# Nanobody edits against a Trichoplax DUF4440 protein

The nanobody covers a surface of a DUF4440 domain-containing protein from Trichoplax that is formed by one face of a helix, a neighbouring loop, the edge of a sheet and the end of the chain. Nothing here comes from a binding experiment; every structure and outcome is a prediction.

Target sequence: MASGSESDIGDKISKASKKFHDTLNSNNLDEIKSMYTSDATLMPHGYESVIGNEAITEFYRSLKREGATHGKVSMVEWGAIGHDLLFERGTFTVYTKEGVPIDVGKYVTIWKEIDQELKAYIDIANSNSRNSSN

Starting nanobody: QVQLVESGGGLVQPGGSLRLSCVDSRSISGYIRYNWYRQAPGKERELVAALILHSYTKYADSVKGRFTISRDNAKNTVYLQMRDLKPEDTAVYYCNLRDILTGEDTPWGQGTQVTVSS

Numbering runs sequentially along each chain rather than following an antibody scheme. All edits are in the nanobody's binding loops, CDR1 to CDR3. Each design is made from, and compared with, the template, meaning the best design so far.

## Tyrosine 34 to serine, arginine 98 to aspartate

This design is predicted to bind far worse than the starting nanobody. In the template, CDR1's Tyr34 only grazes target Tyr47, while CDR3's Arg98 forms a salt bridge with target Glu66. Aspartate would put like charges together, a plausible cause, although no reliable complex emerges to confirm it.

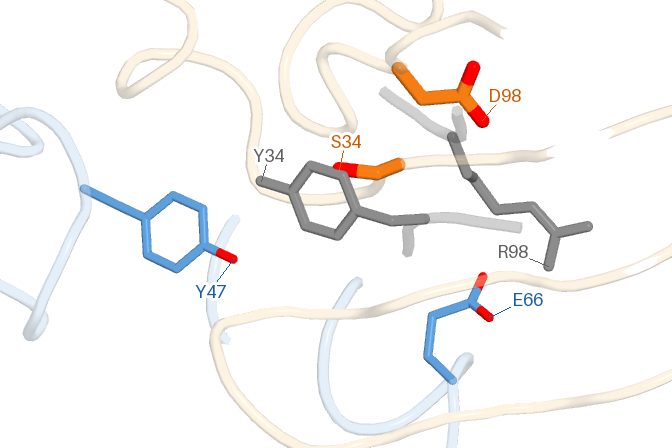
Arginine 98 to aspartate and tyrosine 34 to serine near target Tyr47 and Glu66, with old side chains gray, new ones orange and target residues blue. Only one of the repeated predictions is pictured each time, with dashes for its possible hydrogen bonds; the text goes by what most predictions agree on, which may be fewer bonds.

## Leucine 51 to methionine, serine 55 to glycine

With these CDR2 edits, the nanobody is much less likely to bind, by the model. Leu51 has no lasting contact, whereas Ser55 hydrogen-bonds to the backbone of target Ile102. Glycine removes the hydroxyl and may loosen the loop, but the variant's placement is uncertain.

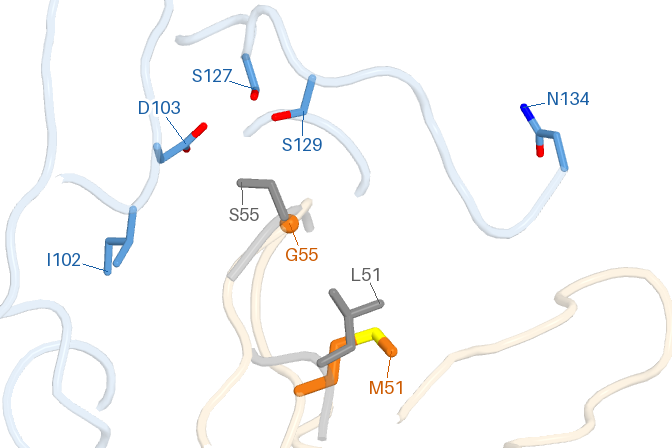
Serine 55 to glycine and leucine 51 to methionine near target Ile102, Asp103 and Ser129.

## Glycine 30 to serine, isoleucine 100 to valine

The design is predicted to bind better and becomes the template. Position 30 in CDR1 has no persistent contact either way. In CDR3, the shorter Val100 gives up isoleucine's packing on target Tyr47, but still rests on Phe59 and keeps the backbone hydrogen bond to Ser62. These contacts do not explain the gain.

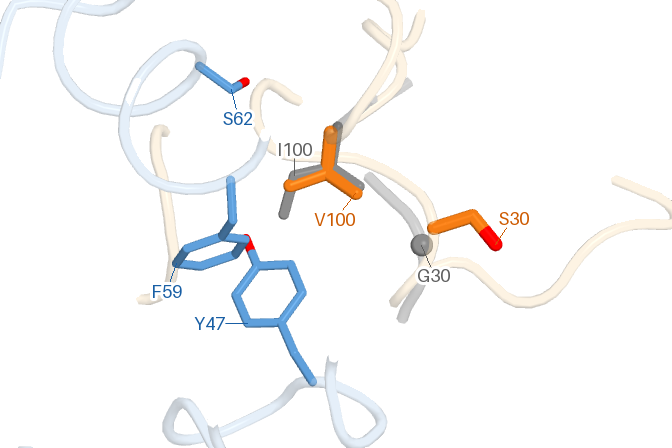
Isoleucine 100 to valine and glycine 30 to serine, with target Tyr47, Phe59 and Ser62.

## Arginine 33 to tyrosine, isoleucine 52 to valine

Predicted binding is far worse, with no dependable docking position. CDR1's Arg33 lies against target Glu66 and forms a salt bridge that tyrosine cannot replace. CDR2's Ile52 only brushes that glutamate, so the lost charge is the likelier cause.

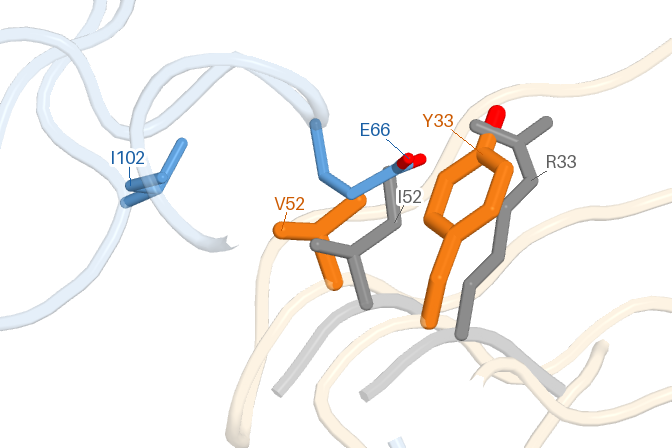
Arginine 33 to tyrosine and isoleucine 52 to valine near target Glu66 and Ile102.

## Tyrosine 31 to histidine, histidine 54 to arginine

By the model, this pair makes binding much less likely and leaves the complex unresolved. CDR1's Tyr31 has a backbone hydrogen bond to target Tyr47. CDR2's His54 sits against target His45 and hydrogen-bonds to Asp103 and Ser129, an arrangement the longer arginine may not fit.

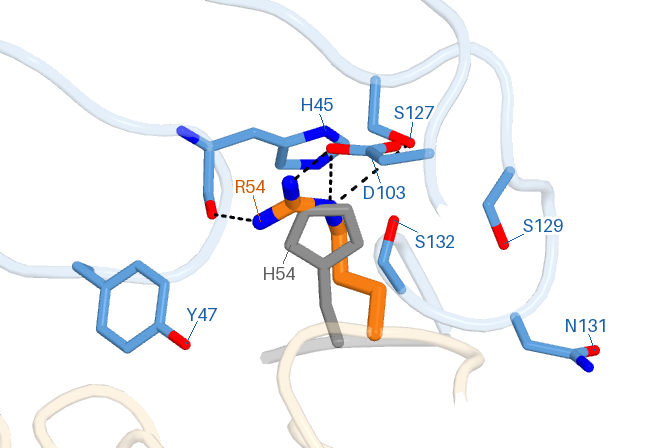
Histidine 54 to arginine among target His45, Asp103 and Ser129.

## Leucine 53 to phenylalanine, histidine 54 to proline

These adjacent CDR2 edits are predicted to make binding far worse. Phe53 extends leucine's packing on target Tyr47 and Leu63 to Pro44, His45 and Phe59, but loses the backbone hydrogen bond to Tyr47. Pro54 touches target Asp103 and makes a backbone hydrogen bond to Ser132, without histidine's polar contacts. The nanobody's Leu101 also leaves target Glu58. Proline's rigid ring may distort the loop.

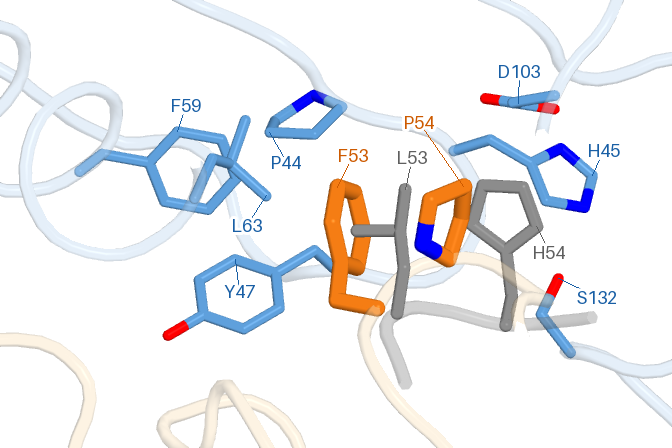
Leucine 53 to phenylalanine and histidine 54 to proline, with target Tyr47, Phe59, Leu63 and Asp103.

## Arginine 33 to lysine, serine 55 to leucine, tyrosine 56 to arginine

The resulting nanobody is far less likely to bind, by the model, and has no trustworthy placement. Lysine keeps the charge facing target Glu66 but changes its geometry. Ser55 only skims target Ile102 and Ser129 in this template, while Tyr56 lies on Thr96 and Ile102, packing that a charged arginine may not reproduce.

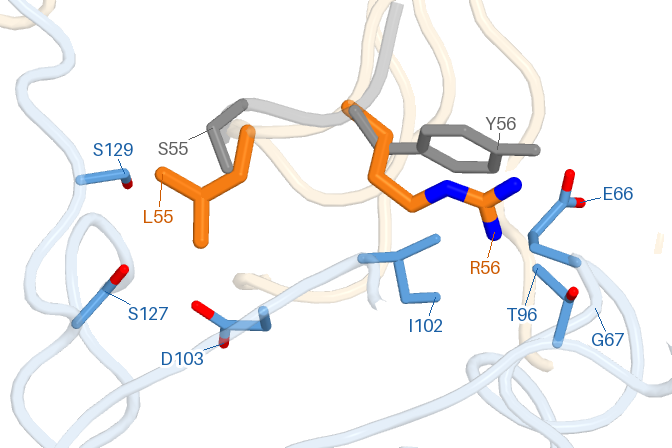
Serine 55 to leucine and tyrosine 56 to arginine, laid onto the template's pose near target Thr96, Ile102 and Ser129.

## Histidine 54 to threonine, serine 55 to asparagine

This design is predicted to bind worse. Thr54 touches target Ser127 in place of histidine's contacts with His45, Asp103 and Ser129. Asn55 takes over hydrogen bonding to Ser129, but framework Arg71 loses its bond to the backbone of target Gly46. The exchange apparently costs more than it returns.

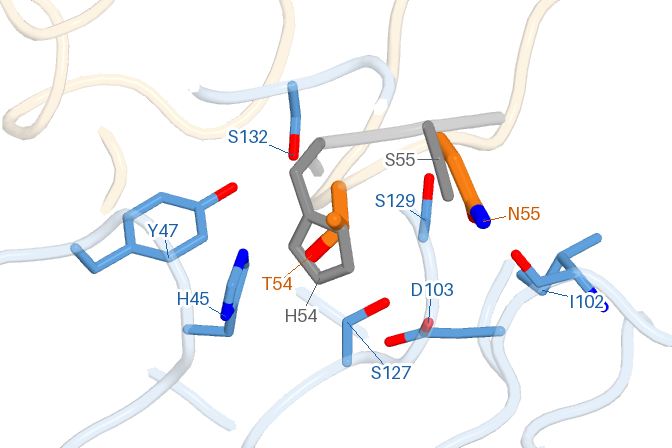
Histidine 54 to threonine and serine 55 to asparagine near target Asp103, Ser127 and Ser129.

## Tyrosine 56 to asparagine, aspartate 99 to tryptophan

Binding becomes much less likely, by the model, and no clear complex forms. Asparagine lacks the ring with which Tyr56 covers target Thr96 and Ile102. CDR3's Asp99 has no regular target contact, though a bulky tryptophan could disturb its loop.

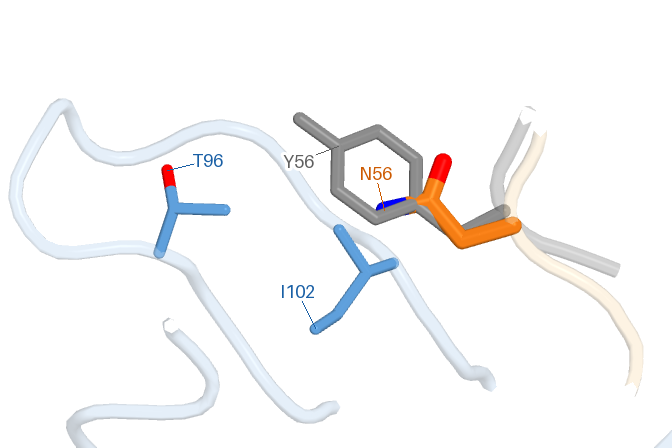
Tyrosine 56 to asparagine, laid onto the template's pose beside target Thr96 and Ile102.

## Isoleucine 32 to tyrosine, isoleucine 52 to asparagine, histidine 54 to tyrosine

Together, these edits give far worse predicted binding. CDR1's Ile32 fits against the target helix at Ser62, Leu63 and Glu66, where tyrosine may be too large. Ile52's light touch on Glu66 and His54's hydrogen bonds are also at stake, and with no reliable structure the effects cannot be separated.

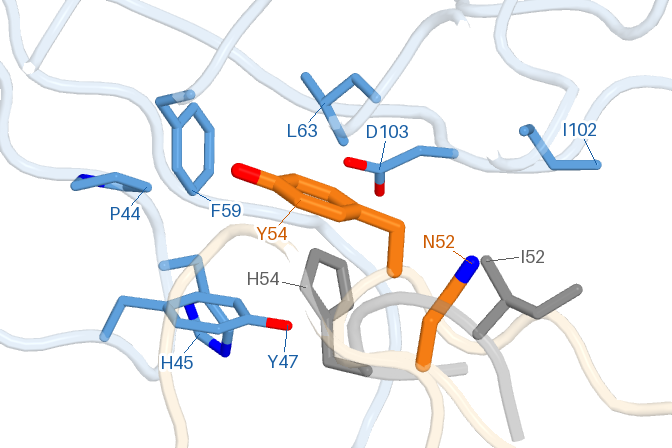
Histidine 54 to tyrosine and isoleucine 52 to asparagine, laid onto the template's pose near target His45, Leu63 and Asp103.

## Tyrosine 31 to phenylalanine, aspartate 99 to asparagine

The design is predicted to bind far worse. Phe31 keeps the backbone hydrogen bond to target Tyr47, and position 99 still makes no lasting contact, so the interface offers no explanation. The lost hydroxyl or charge may support the nanobody's own loops.

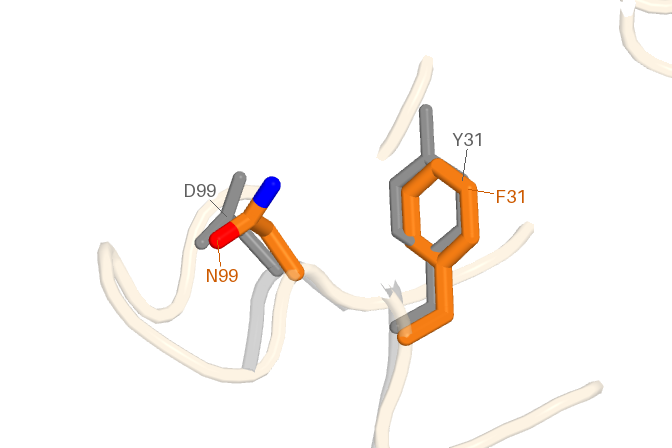
Tyrosine 31 to phenylalanine and aspartate 99 to asparagine, with no target residue close enough to draw.

## Leucine 53 to phenylalanine, glycine 103 to phenylalanine

This nanobody is more likely to bind, by the model, and becomes the template. Phe53 adds target Pro44 and Phe59 to leucine's contacts, this time retaining the backbone hydrogen bond to Tyr47. In CDR3, Gly103 scarcely reaches target Arg65, whereas Phe103 lies across Ser62, Arg65 and Glu66. Both rings cover more surface, so either may contribute. The result also points to proline as the problem in the earlier Phe53 design.

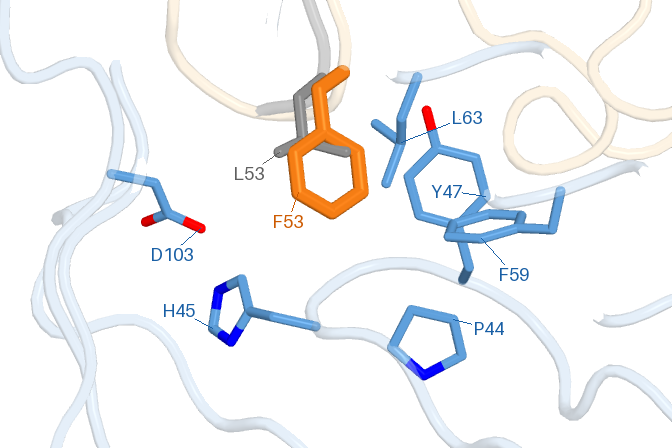
Leucine 53 to phenylalanine among target Pro44, Tyr47, Phe59 and Leu63.

## Tyrosine 31 to phenylalanine, isoleucine 32 to valine, phenylalanine 103 to tyrosine

These conservative edits are predicted to make binding far worse, and the docking becomes uncertain. Valine shortens a side chain lying on target Ser62, Leu63 and Glu66, and Tyr103 adds a hydroxyl beside the same helix. Phe31 again accompanies a large drop, though it is never tested alone.

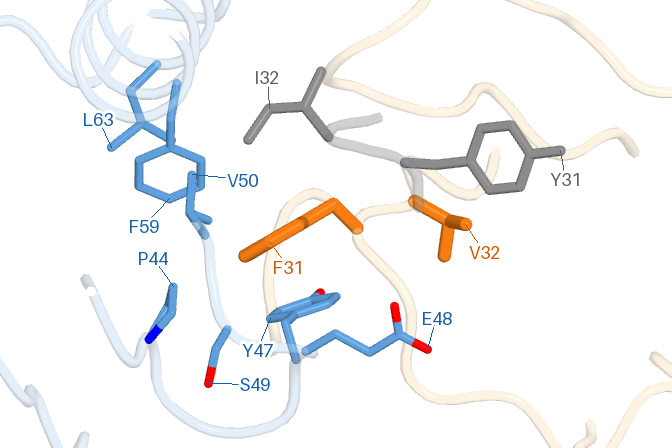
Tyrosine 31 to phenylalanine and isoleucine 32 to valine near target Tyr47, Phe59 and Leu63.

## Phenylalanine 53 to tyrosine, arginine 98 to proline

The model makes this design much less likely to bind and cannot place it reliably. Tyrosine brings a hydroxyl toward the largely nonpolar patch of target Pro44, Tyr47, Phe59 and Leu63. Proline removes Arg98's salt bridge to target Glu66 and may bend CDR3.

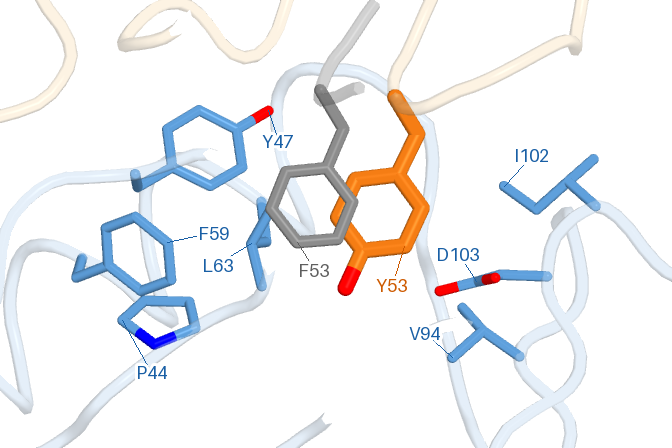
Phenylalanine 53 to tyrosine near target Pro44, Tyr47, Phe59 and Leu63.

## Serine 29 to phenylalanine, valine 100 to isoleucine, phenylalanine 103 to glycine

Far worse binding is predicted, without a credible complex. CDR1's Ser29 rests against target Tyr47, where phenylalanine may crowd it. The other edits restore starting residues, enlarging the side chain on target Phe59 and removing the ring from Ser62, Arg65 and Glu66.

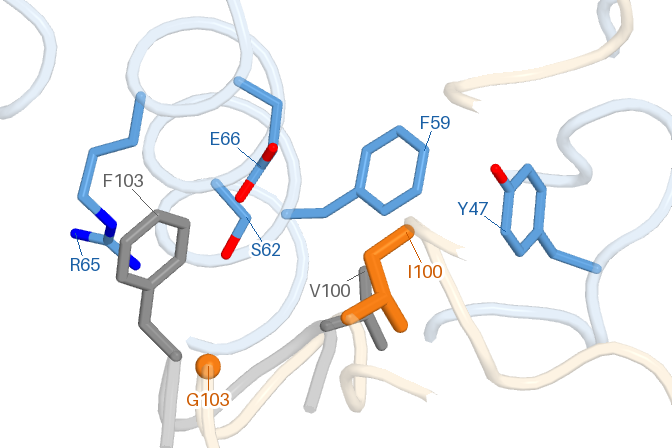
Valine 100 to isoleucine and phenylalanine 103 to glycine, with target Phe59, Ser62, Arg65 and Glu66.

## Phenylalanine 53 to tryptophan, serine 55 to histidine, valine 100 to leucine

The design is predicted to bind worse. Trp53 leaves target Pro44 but hydrogen-bonds to Asp103. His55 trades serine's bond to target Ser129 for one to the Ile102 backbone, and Leu100 reaches target Tyr47. Meanwhile, the nanobody's Tyr31 loses its backbone bond to Tyr47. The larger side chains may shift the loops unfavorably despite their added contacts.

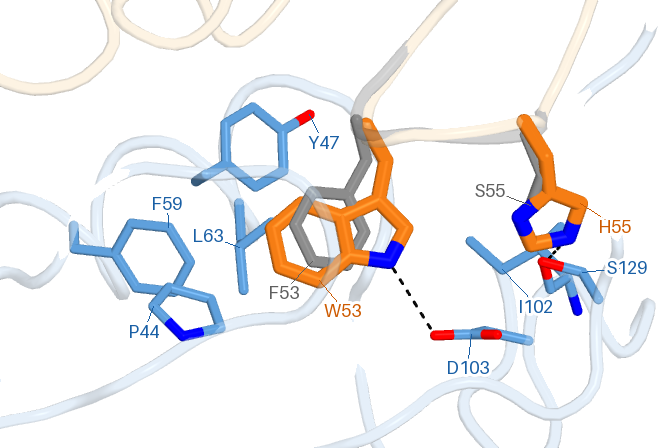
Phenylalanine 53 to tryptophan and serine 55 to histidine near target Tyr47, Ile102, Asp103 and Ser129.

## Serine 29 to asparagine, phenylalanine 53 to methionine, serine 55 to arginine

This combination is predicted to bind better and becomes the template. Asn29 extends serine's contact with target Tyr47 to Gly46 and Glu48, pairing backbone to backbone with Glu48, which the nanobody's Ser27 now also hydrogen-bonds. The flexible Met53 keeps target Leu63 but exchanges Pro44, Tyr47 and Phe59 for Glu66, Gly67, Ala68 and Ile102. Arg55 bonds to the target's Ile102 backbone instead of Ser129.

Elsewhere, Tyr31 loses its backbone bond, and His54 moves from target His45 to Gly46 and releases Asp103. The gain probably reflects this overall rearrangement and cannot be assigned to one edit.

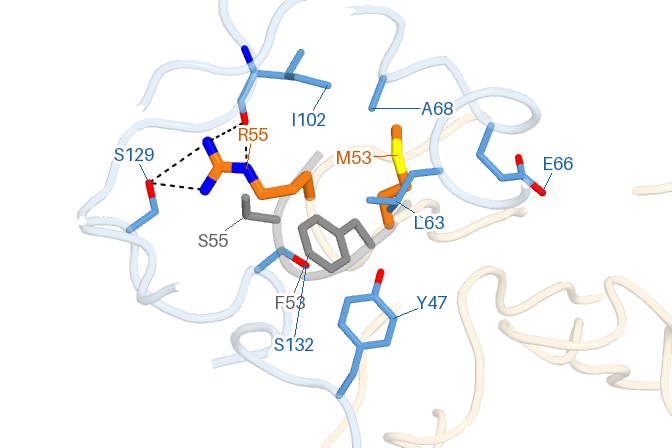
Phenylalanine 53 to methionine and serine 55 to arginine near target Leu63, Glu66, Ala68 and Ile102.

## What the predictions favor

That last design is the best overall, with a confidently modelled interface and far better predicted binding than the start. It carries Asn29, Ser30, Met53, Arg55, Val100 and Phe103.

Final nanobody: QVQLVESGGGLVQPGGSLRLSCVDSRSINSYIRYNWYRQAPGKERELVAALIMHRYTKYADSVKGRFTISRDNAKNTVYLQMRDLKPEDTAVYYCNLRDVLTFEDTPWGQGTQVTVSS

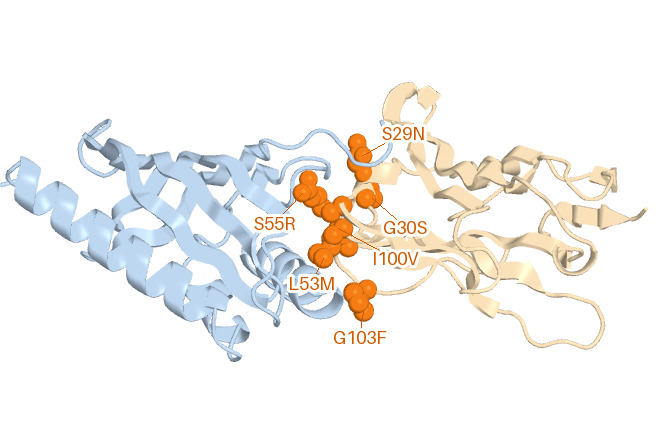
The final complex, with the target pale blue, the nanobody pale orange and side chains that differ from the start as orange spheres.

The predictions favor positive charge around target Glu66, supplied by the nanobody's Arg33 and Arg98. The rest of that helix takes nonpolar side chains: Ile32 and Met53 on target Leu63, a compact Val100 and Leu101 on Phe59, and the Phe103 ring across Ser62, Arg65 and Glu66. The target loop from Gly46 to Glu48 suits small polar residues at nanobody positions 27 and 29, with His54 alongside, while the backbone of target Ile102 offers a hydrogen bond to position 55.

The predictions argue against replacing Arg33 or Arg98, resizing Ile32, or putting proline at position 54. Every design that replaces the nanobody's Tyr31, His54, Tyr56 or Asp99 also fares worse, though always alongside other edits. These residues are best kept, even where they show little direct contact with the target.